The surface that this antibody Fv covered on its target, a PilZ domain-containing protein from Desulfobacterales, was mostly a helical stretch near the C-terminus, bordered by loop and strand residues. It mixed lysines and acidic side chains with small hydrophobic patches. All structures and outcomes here were computed with a structural model, so they are plausible predictions that no measurement has checked.

Target: MIENKRKHFRLNSLNLSHVGVYENDLLVRQGMGRTLNVSESGILLETNFPINHKSNVLLSIGLEEDLVDIKGNIVHTILAGKDKYKTGLKINNITKPGLEIVKGYISDFTSKIN

Starting design: VH: EVQLQESGAELMKPGASVKISCKATGYTSTKDAAEWIKQRPGHSLEWIGEIDLALGSTYYNEKVKGKVTFTADASSNTAYMQLSSLTSEDSAVYYCARTNRTNFYWGQGTTLTVSS VL: DIELTQSPATLSVTPGDSVSLSCRASQSISKHLHWYQQKSHESPRLLIKYASTLESGIPSRFSGSGSGTDFTLSINSVETEDFGVYFCQQYNQLPDTFGGGTKLDIK

Modelled complex:
Amino acid sequence: MIENKRKHFRLNSLNLSHVGVYENDLLVRQGMGRTLNVSESGILLETNFPINHKSNVLLSIGLEEDLVDIKGNIVHTILAGKDKYKTGLKINNITKPGLEIVKGYISDFTSKIN
Amino acid sequence: EVQLQESGAELMKPGASVKISCKATGYTSTKDAAEWIKQRPGHSLEWIGEIDLALGSTYYNEKVKGKVTFTADASSNTAYMQLSSLTSEDSAVYYCARTNRTNFYWGQGTTLTVSS
Amino acid sequence: DIELTQSPATLSVTPGDSVSLSCRASQSISKHLHWYQQKSHESPRLLIKYASTLESGIPSRFSGSGSGTDFTLSINSVETEDFGVYFCQQYNQLPDTFGGGTKLDIK
Repeated sequence: MIENKRKHFRLNSLNLSHVGVYENDLLVRQGMGRTLNVSESGILLETNFPINHKSNVLLSIGLEEDLVDIKGNIVHTILAGKDKYKTGLKINNITKPGLEIVKGYISDFTSKIN
Repeated sequence: EVQLQESGAELMKPGASVKISCKATGYTSTKDAAEWIKQRPGHSLEWIGEIDLALGSTYYNEKVKGKVTFTADASSNTAYMQLSSLTSEDSAVYYCARTNRTNFYWGQGTTLTVSS
Repeated sequence: DIELTQSPATLSVTPGDSVSLSCRASQSISKHLHWYQQKSHESPRLLIKYASTLESGIPSRFSGSGSGTDFTLSINSVETEDFGVYFCQQYNQLPDTFGGGTKLDIK
């Protein structure tokens, strides 16, 4: 990733995502989850299964009419209720068009609030 | 019609700093990035980085780390690029571009000459 | 960084000839590639976006094709106004990168 100068704004939003969990480049689990918040550099993901903190995660996130593929590193995972796990992810791979979609989604939401 | 106006040509001494501006007129989008591109004489184009005008986030080419700083004034629809510790290697034409998923607009370029 | 290799470096043609310019990426960039024309002392002019979509106001004699790593800009029946340098740009992955250019000269 090109150097980011500042911590990015996080938008609280619920977005459906396909979740692929990888250990040592091997797919060890996949399923569905949802994002609880999104930013240009990070995502809070909710799943009904735990994710090993040593894993890499590939997400395909639905942002309105767009689909964005994101690869992330785990920052933390916590049990947040019955069969609910919240995983903080740092984005380590996203295409520039994918990043543009994320930025546009965040901007659109903040414009509607104002 | 949309127009991007960059600041005028600059002649600078080594070690100095310069701030190049890029103002858009006739443009109403708030969801574009201001991108900066360098072209030295006889060379291809080199992407320097971008600043998102709505979110303020910046992305820099690793090759310019520590040399370049982007800022923007959304109310005046103006993006800025500051170059520091100038050397002759910084002599080039610097273009700004305003881009989003739909639109591409390029400024006329700012010629920077750093005297040897 | 993704490297773009353009070929040929120079192409000399007569007005009316049809030509193809190549841009090859060091890894897949999907269709995230733009083509530009640059004339002496001018800023680049966008011709083709997303590998194959003609920009508004660009003559239909220009076309683009390809995906992945191999891309082509075609000019059907070159006109005298088409002489200049052509660059490809990938925007699949930061940092954006440009090819070295193909100079289109009059023969």

Binder residues are marked VH or VL and numbered sequentially along each chain. At the start, target Lys96 formed salt bridges with VH Glu35, VH Glu50 and VL Asp96, while target Lys103 paired with VH Glu50 and VH Asp52. Each mutant was made from the best design so far, the incumbent, and compared with it.

The first mutant had tryptophan in place of VH Glu50, in CDR-H2, and glutamine in place of VL Asp96, in CDR-L3. Both acids had paired with target Lys96, and the glutamate also with target Lys103. Predicted engagement of the target waned sharply. No reliable pose emerged. Removing so much negative charge probably left the lysines poorly compensated, although the bulk of tryptophan may also have mattered.

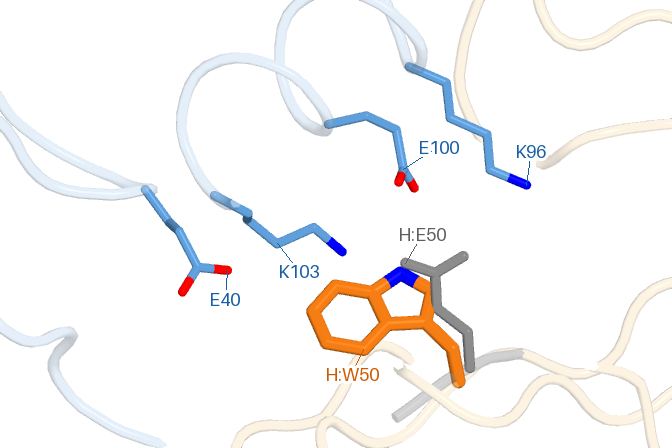
Tryptophan (orange) in place of VH Glu50 (gray), laid onto the earlier pose beside target Glu40, Lys96, Glu100 and Lys103 (blue). Throughout, dashed lines are the polar contacts of just the one model drawn; only those that persist from model to model count as bonds in the text.

Next came arginine in place of VL Asp96, which had both rested against target Lys96 and paired with its charge. The outcome for modelled binding was a steep decline. The Fv could not be placed with confidence, plausibly because a positive side chain now faced a positive lysine.

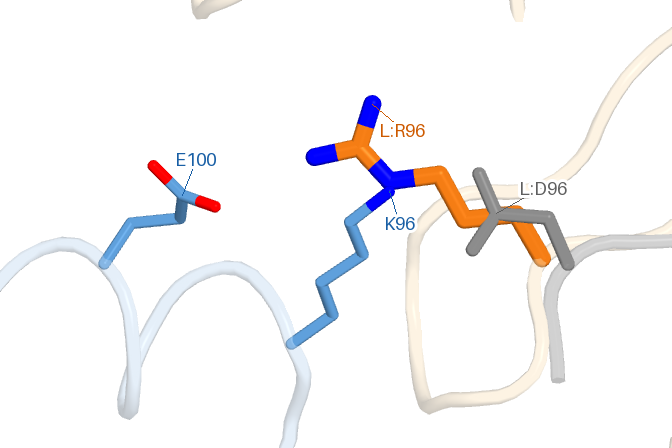
Arginine in place of VL Asp96, laid onto the earlier pose near target Lys96 and Glu100.

Also in CDR-L3, arginine in place of VL Gln93 came with isoleucine in place of VL Leu94. The glutamine had only grazed target Lys96, whereas the leucine had packed against it. The prediction was that these mutations would improve binding, and the mutant became the incumbent. The arginine hydrogen-bonded to target Asn93 and lay against target Thr95, while the isoleucine kept the lysine contact. Elsewhere, VH Asp52 came near the like-charged target Glu100. Longer reach or a better hydrophobic fit could explain the gain, but neither mutation was tested alone.

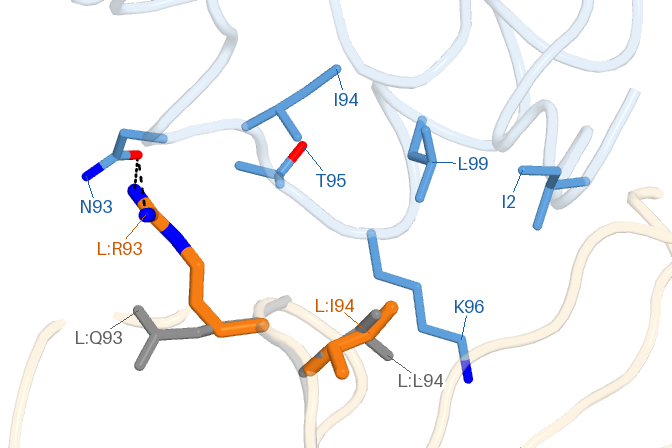
Arginine in place of VL Gln93 and isoleucine in place of VL Leu94, with target Asn93, Thr95, Lys96 and Leu99.

The following mutant had phenylalanine in place of VH Asp52, a CDR-H2 residue that had packed against target Lys103 and formed a salt bridge with it. Its computed binding was stronger than the incumbent's, so the mutation was carried forward. The ring lay against target Lys103 and Ser107, and the close approach of like charges at target Glu100 was gone. Lysine has a long hydrocarbon stem that an aromatic ring can cover. With VH Glu50 still serving the charged tip, packing and relief from repulsion apparently outweighed the lost salt bridge.

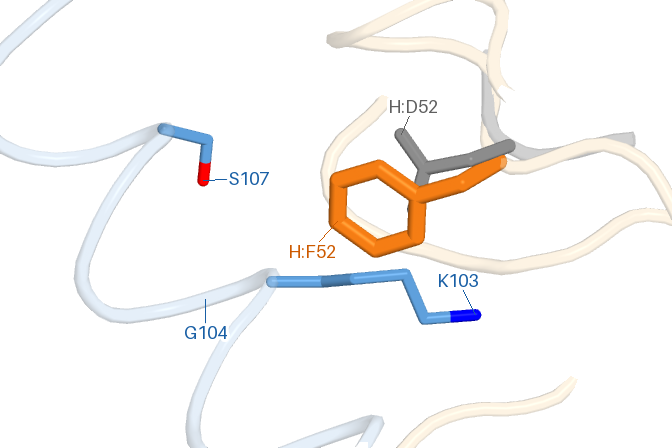
Phenylalanine in place of VH Asp52, with target Lys103, Gly104 and Ser107.

Further along CDR-H2, lysine was put in place of VH Ala54, which had scarcely reached target Ser107. With this mutation the binder was expected to bind more tightly, and it became the incumbent. The lysine hydrogen-bonded to the backbone of target Ser107 and Thr110 and leaned on target Ile113, while its own backbone bonded to that of target Asn114. In CDR-H1, VH Thr30 gained hydrogen bonds to target Ser107 and Asp108, and VH Lys31 settled against target Gly104. Backbone carbonyls near the end of a helix often lack partners, which may explain why a long, positive hydrogen-bond donor suited this spot.

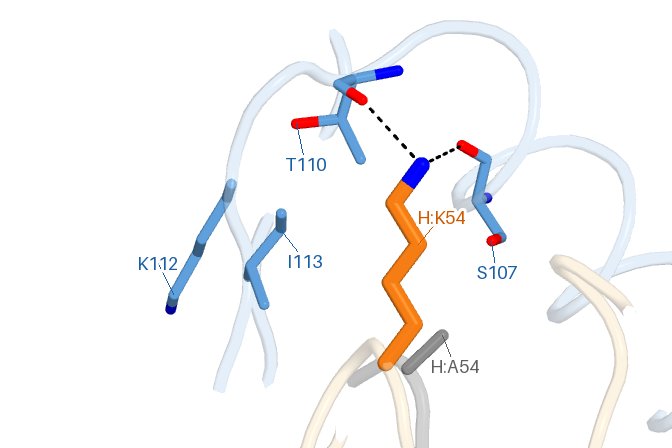
Lysine in place of VH Ala54, with target Ser107, Thr110, Lys112 and Ile113.

Leucine in place of VH Thr30 was then combined with tyrosine in place of VL Arg93. The threonine had bonded to target Asp108 and, through its backbone, target Ser107; the arginine by now only skimmed target Asn93, Ile94 and Lys96. This binder was predicted to be far looser than the incumbent. It had no dependable pose. Losing the threonine hydroxyl was a possible cause, but the tyrosine's share could not be separated.

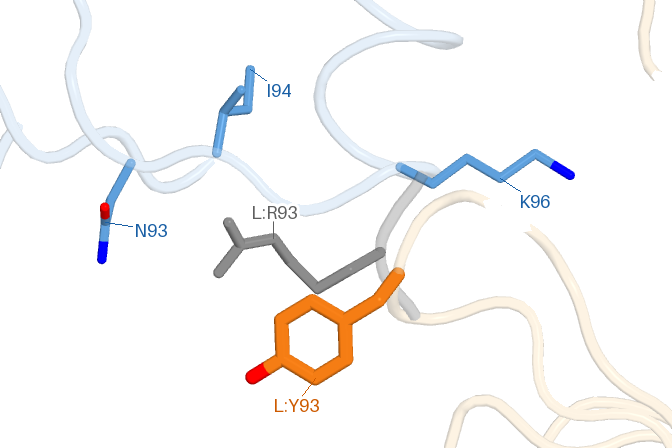
Tyrosine in place of VL Arg93, with target Asn93, Ile94 and Lys96.

Another mutant carried isoleucine in place of VH Phe52, whose ring had covered target Lys103 and Ser107. Modelled engagement fell away markedly, and the position of the Fv became uncertain. Hydrophobicity alone seemed insufficient here: a short, branched side chain probably could not reproduce the ring's broad, flat surface.

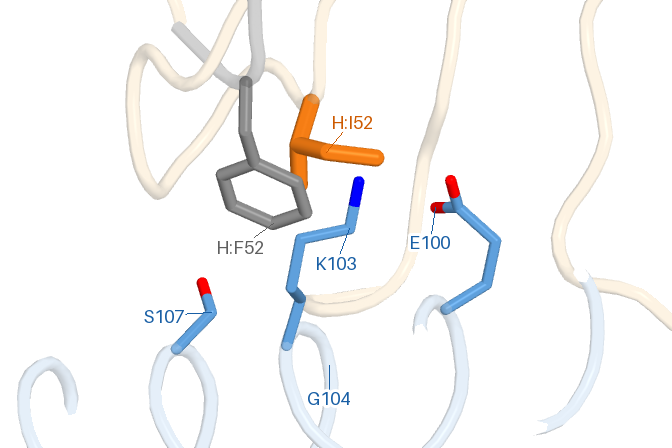
Isoleucine in place of VH Phe52, with target Glu100, Lys103, Gly104 and Ser107.

Glutamate was next put in place of VH Tyr59, a CDR-H2 residue that had hydrogen-bonded to target Glu40 and rested on target Leu99. The predicted outcome for binding was a decline. The glutamate formed a salt bridge with target Lys103 but sat close to the negative target Glu40. VH Glu50 lost its pairings with target Lys96 and Lys103, and VH Phe52 traded target Ser107 for Glu100. The new salt bridge apparently could not repay the repulsion and the disturbance to its neighbours.

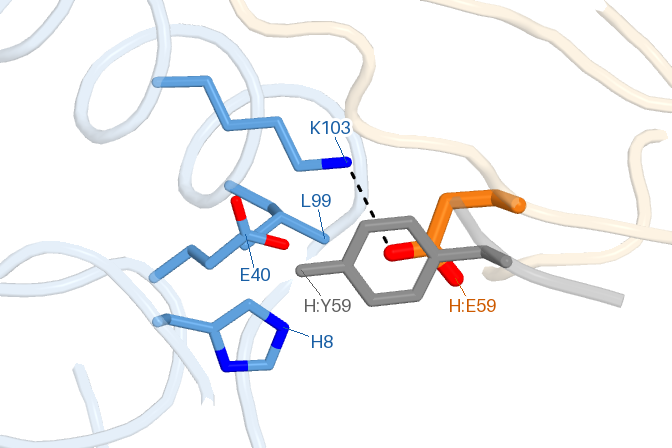
Glutamate in place of VH Tyr59, with target His8, Glu40, Leu99 and Lys103.

In CDR-L3, tyrosine went in place of VL Asn92, whose backbone had hydrogen-bonded to the backbone of target Lys96. This mutant's computed binding was on par with the incumbent's, and it was not adopted. The backbone bond survived, the ring met target Thr95, and VL Tyr91 shifted its contact from target Pro97 to Lys96. A position working through its main chain can be tolerant of side-chain changes, as this one appeared to be.

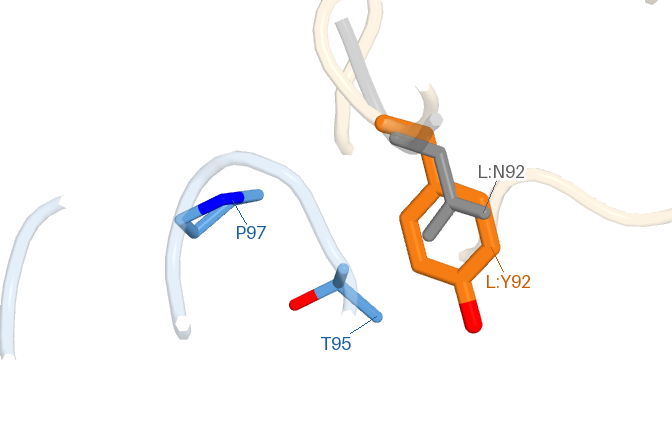
Tyrosine in place of VL Asn92, with target Thr95 and Pro97.

Isoleucine was then put in place of both VH Leu55 and VH Tyr59. The leucine had nestled against target Lys103, Ile106 and Ser107, and the tyrosine had joined target Glu40 and Leu99. With these mutations, the binder was expected to bind less tightly. VH Ile55 kept only target Ser107, and VH Ile59 hardly reached the target. VH Phe52 and VH Lys54 also lost contacts, despite some new packing by VH Thr30 and VH Phe52. Isoleucine, which branches close to the backbone, probably lacked the reach needed at one or both sites.

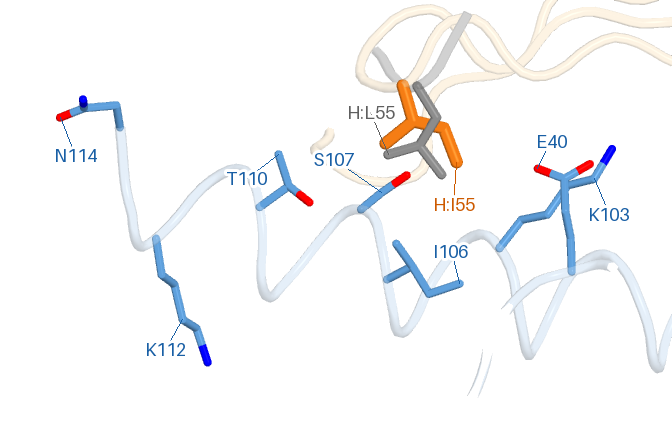
Isoleucine in place of VH Leu55, with target Lys103, Ile106, Ser107 and Thr110.

Glutamate in place of VL Asp96 lengthened the acid that had packed and paired with target Lys96. The binder was modelled as looser than the incumbent. The packing and salt bridge both remained, and the only loss was the distant contact between VH Lys54 and target Ile113. The extra methylene may have nudged the Fv, but the local contacts did not explain the result.

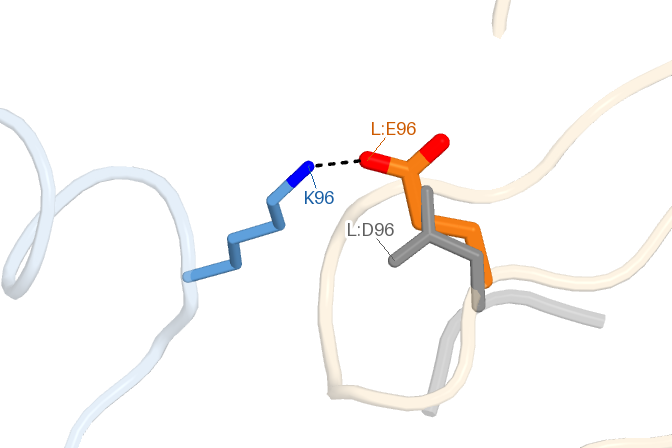
Glutamate in place of VL Asp96, with target Lys96.

Within CDR-H2, arginine in place of VH Glu50 accompanied glycine in place of VH Ser57. The glutamate had bridged target Lys96 and Lys103 while lying near target Glu100, and the serine had hydrogen-bonded to target Glu40. Predicted engagement waned greatly, with no trustworthy pose to inspect. Reversing the charge between the lysines was a likely cause, though glycine also removed a hydroxyl and could have loosened the loop.

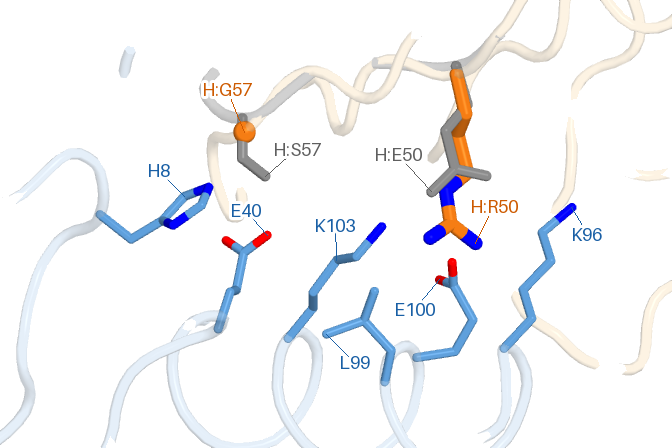
Arginine in place of VH Glu50 and glycine in place of VH Ser57, laid onto the earlier pose near target Glu40, Lys96, Glu100 and Lys103.

The next mutation was asparagine in place of VH Leu53, which had merely brushed target Asn114. The computed outcome was essentially no change in binding, and the incumbent stayed. The new residue's backbone hydrogen-bonded to target Asn114, while VH Thr30 lost its bond to target Asp108. The gain and loss may have cancelled at this peripheral position.

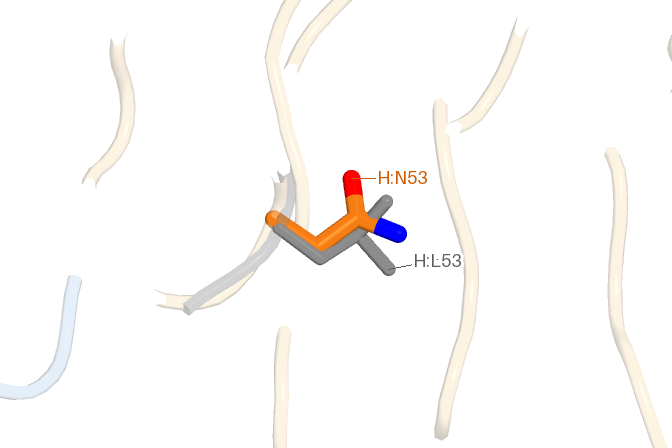
Asparagine in place of VH Leu53, with no target residue close enough to be drawn.

Leucine then went in place of both VH Lys31 and VH Lys54. The former had touched target Gly104 and paired with target Asp108; the latter had engaged target Ser107, Thr110, Ile113 and Asn114. The prediction was that binding would be severely compromised. The pose shifted, leaving VH Leu31 without a lasting contact and VH Leu54 simply resting on target Ser107 and Thr110. VH Thr30 lost its hydrogen bonds, VH Glu50 parted from target Lys96, and VH Asp32 approached the like-charged target Asp108. This end of the helix seemed to need polar, positive partners, though the loss could not be divided between the mutations.

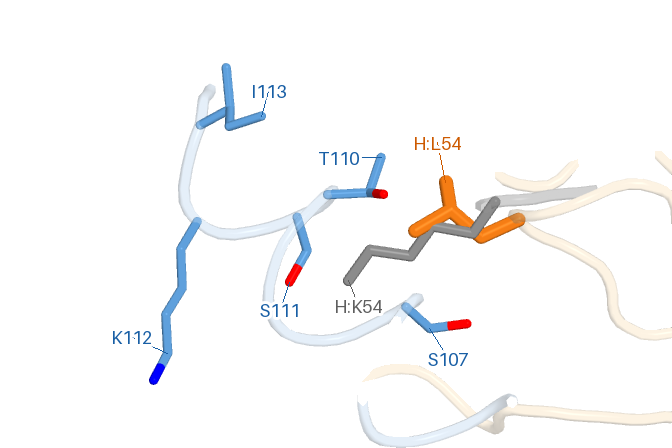
Leucine in place of VH Lys54, with target Ser107, Thr110, Ser111, Lys112 and Ile113.

Arginine in place of VH Ser57 was paired with lysine in place of VH Arg101, in CDR-H3. The serine had bonded to target Glu40, and the original arginine had formed a salt bridge with target Asp66 while lying across target Glu100 and Ile101. This mutant's modelled binding was much weaker than the incumbent's. No convincing pose was found. Crowding at the serine's site, loss of the CDR-H3 guanidinium group, or both might have been responsible.

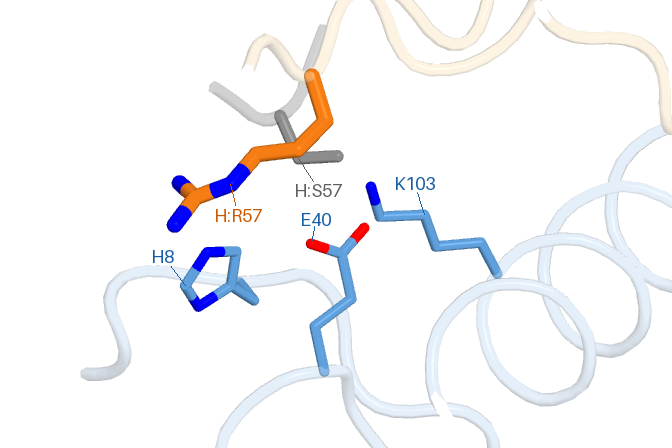
Arginine in place of VH Ser57, with target His8, Glu40 and Lys103.

Valine in place of VL Ile94 trimmed a carbon from a side chain that had pressed against target Lys96. With valine, the binder was expected to bind less tightly. The local contact persisted and so offered no clear explanation. Farther away, VH Lys54 lost its hold on target Ser107 and Ile113, and VH Tyr59 its bond to target Glu40, suggesting that the smaller side chain altered how the Fv sat.

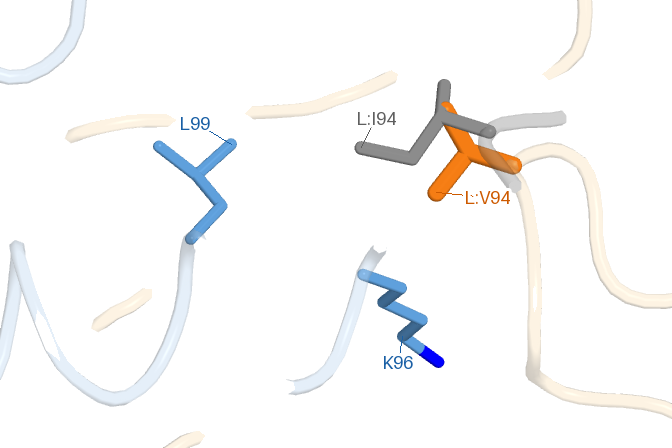
Valine in place of VL Ile94, with target Lys96 and Leu99.

Glutamate in place of VH Arg101 changed the residue that had paired with target Asp66 and covered target Glu100 and Ile101. The binder was predicted to be far looser than the incumbent. The glutamate made no persistent contact, and VH Lys54 again let go of target Ser107 and Ile113. An acid was probably repelled by the negative patch that arginine had complemented.

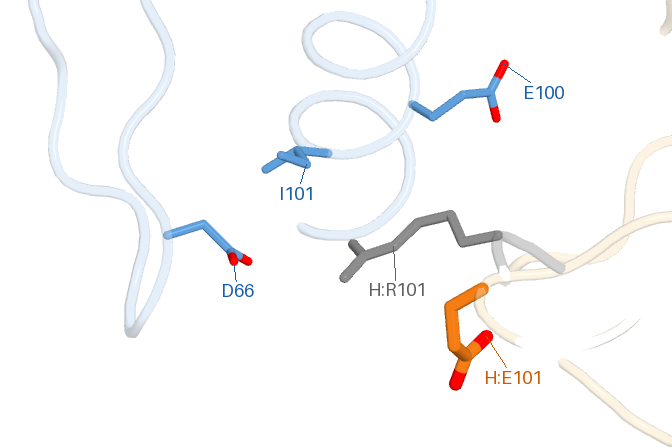
Glutamate in place of VH Arg101, with target Asp66, Glu100 and Ile101.

In CDR-H1, isoleucine was put in place of VH Thr30, the hydrogen-bond partner of target Ser107 and Asp108. Computed engagement dropped steeply. The isoleucine only grazed target Ser111, VH Glu50 lost its salt bridges, and VH Phe52 left target Ser107. Isoleucine shares threonine's branching but is larger and has no hydroxyl, so a small polar group probably mattered here. That reading also fitted the earlier mutant with leucine at this position.

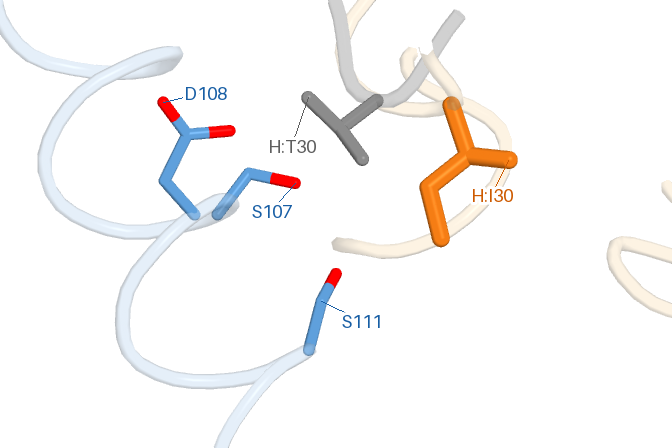
Isoleucine in place of VH Thr30, with target Ser107, Asp108 and Ser111.

The best design overall carried arginine in place of VL Gln93, isoleucine in place of VL Leu94, phenylalanine in place of VH Asp52 and lysine in place of VH Ala54. It was predicted to bind far better than the start, with a confidently modelled interface.

Final design: VH: EVQLQESGAELMKPGASVKISCKATGYTSTKDAAEWIKQRPGHSLEWIGEIFLKLGSTYYNEKVKGKVTFTADASSNTAYMQLSSLTSEDSAVYYCARTNRTNFYWGQGTTLTVSS VL: DIELTQSPATLSVTPGDSVSLSCRASQSISKHLHWYQQKSHESPRLLIKYASTLESGIPSRFSGSGSGTDFTLSINSVETEDFGVYFCQQYNRIPDTFGGGTKLDIK

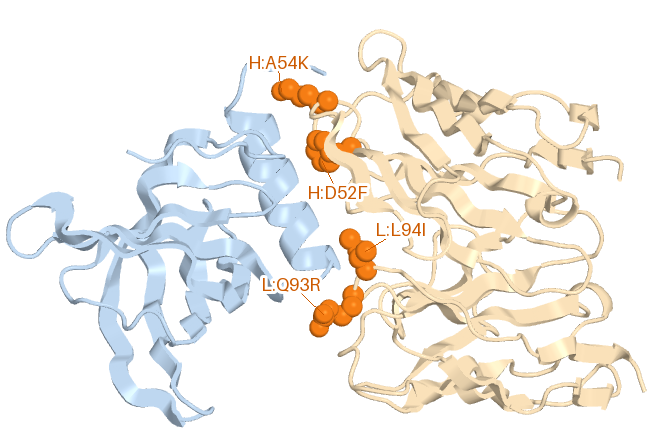
The whole final complex, with the target pale blue, the binder pale orange and the side chains that differ from the start as orange spheres.

Taken together, the predictions favored a binder that surrounded target Lys96 with acids, namely VH Glu35, VH Glu50 and VL Asp96, the last preferred over glutamate, with VL Ile94 packed alongside. Around target Lys103 and Ser107 they favored an aromatic ring at VH 52, supported by VH Leu55. At the helix end they favored lysine at VH 54 and threonine at VH 30, with VH Lys31 facing target Asp108. On the flanks, VH Arg101 complemented target Asp66, while VH Ser57 and VH Tyr59 offered hydroxyls to target Glu40. VL 92 and VH 53 each tolerated a substitution without benefit. The changes to avoid, by these predictions, were reversing the charges facing target Lys96 or Asp66, placing an acid beside target Glu40, making the polar contacts at the helix end hydrophobic, and shrinking the side chains that packed against the target's lysines.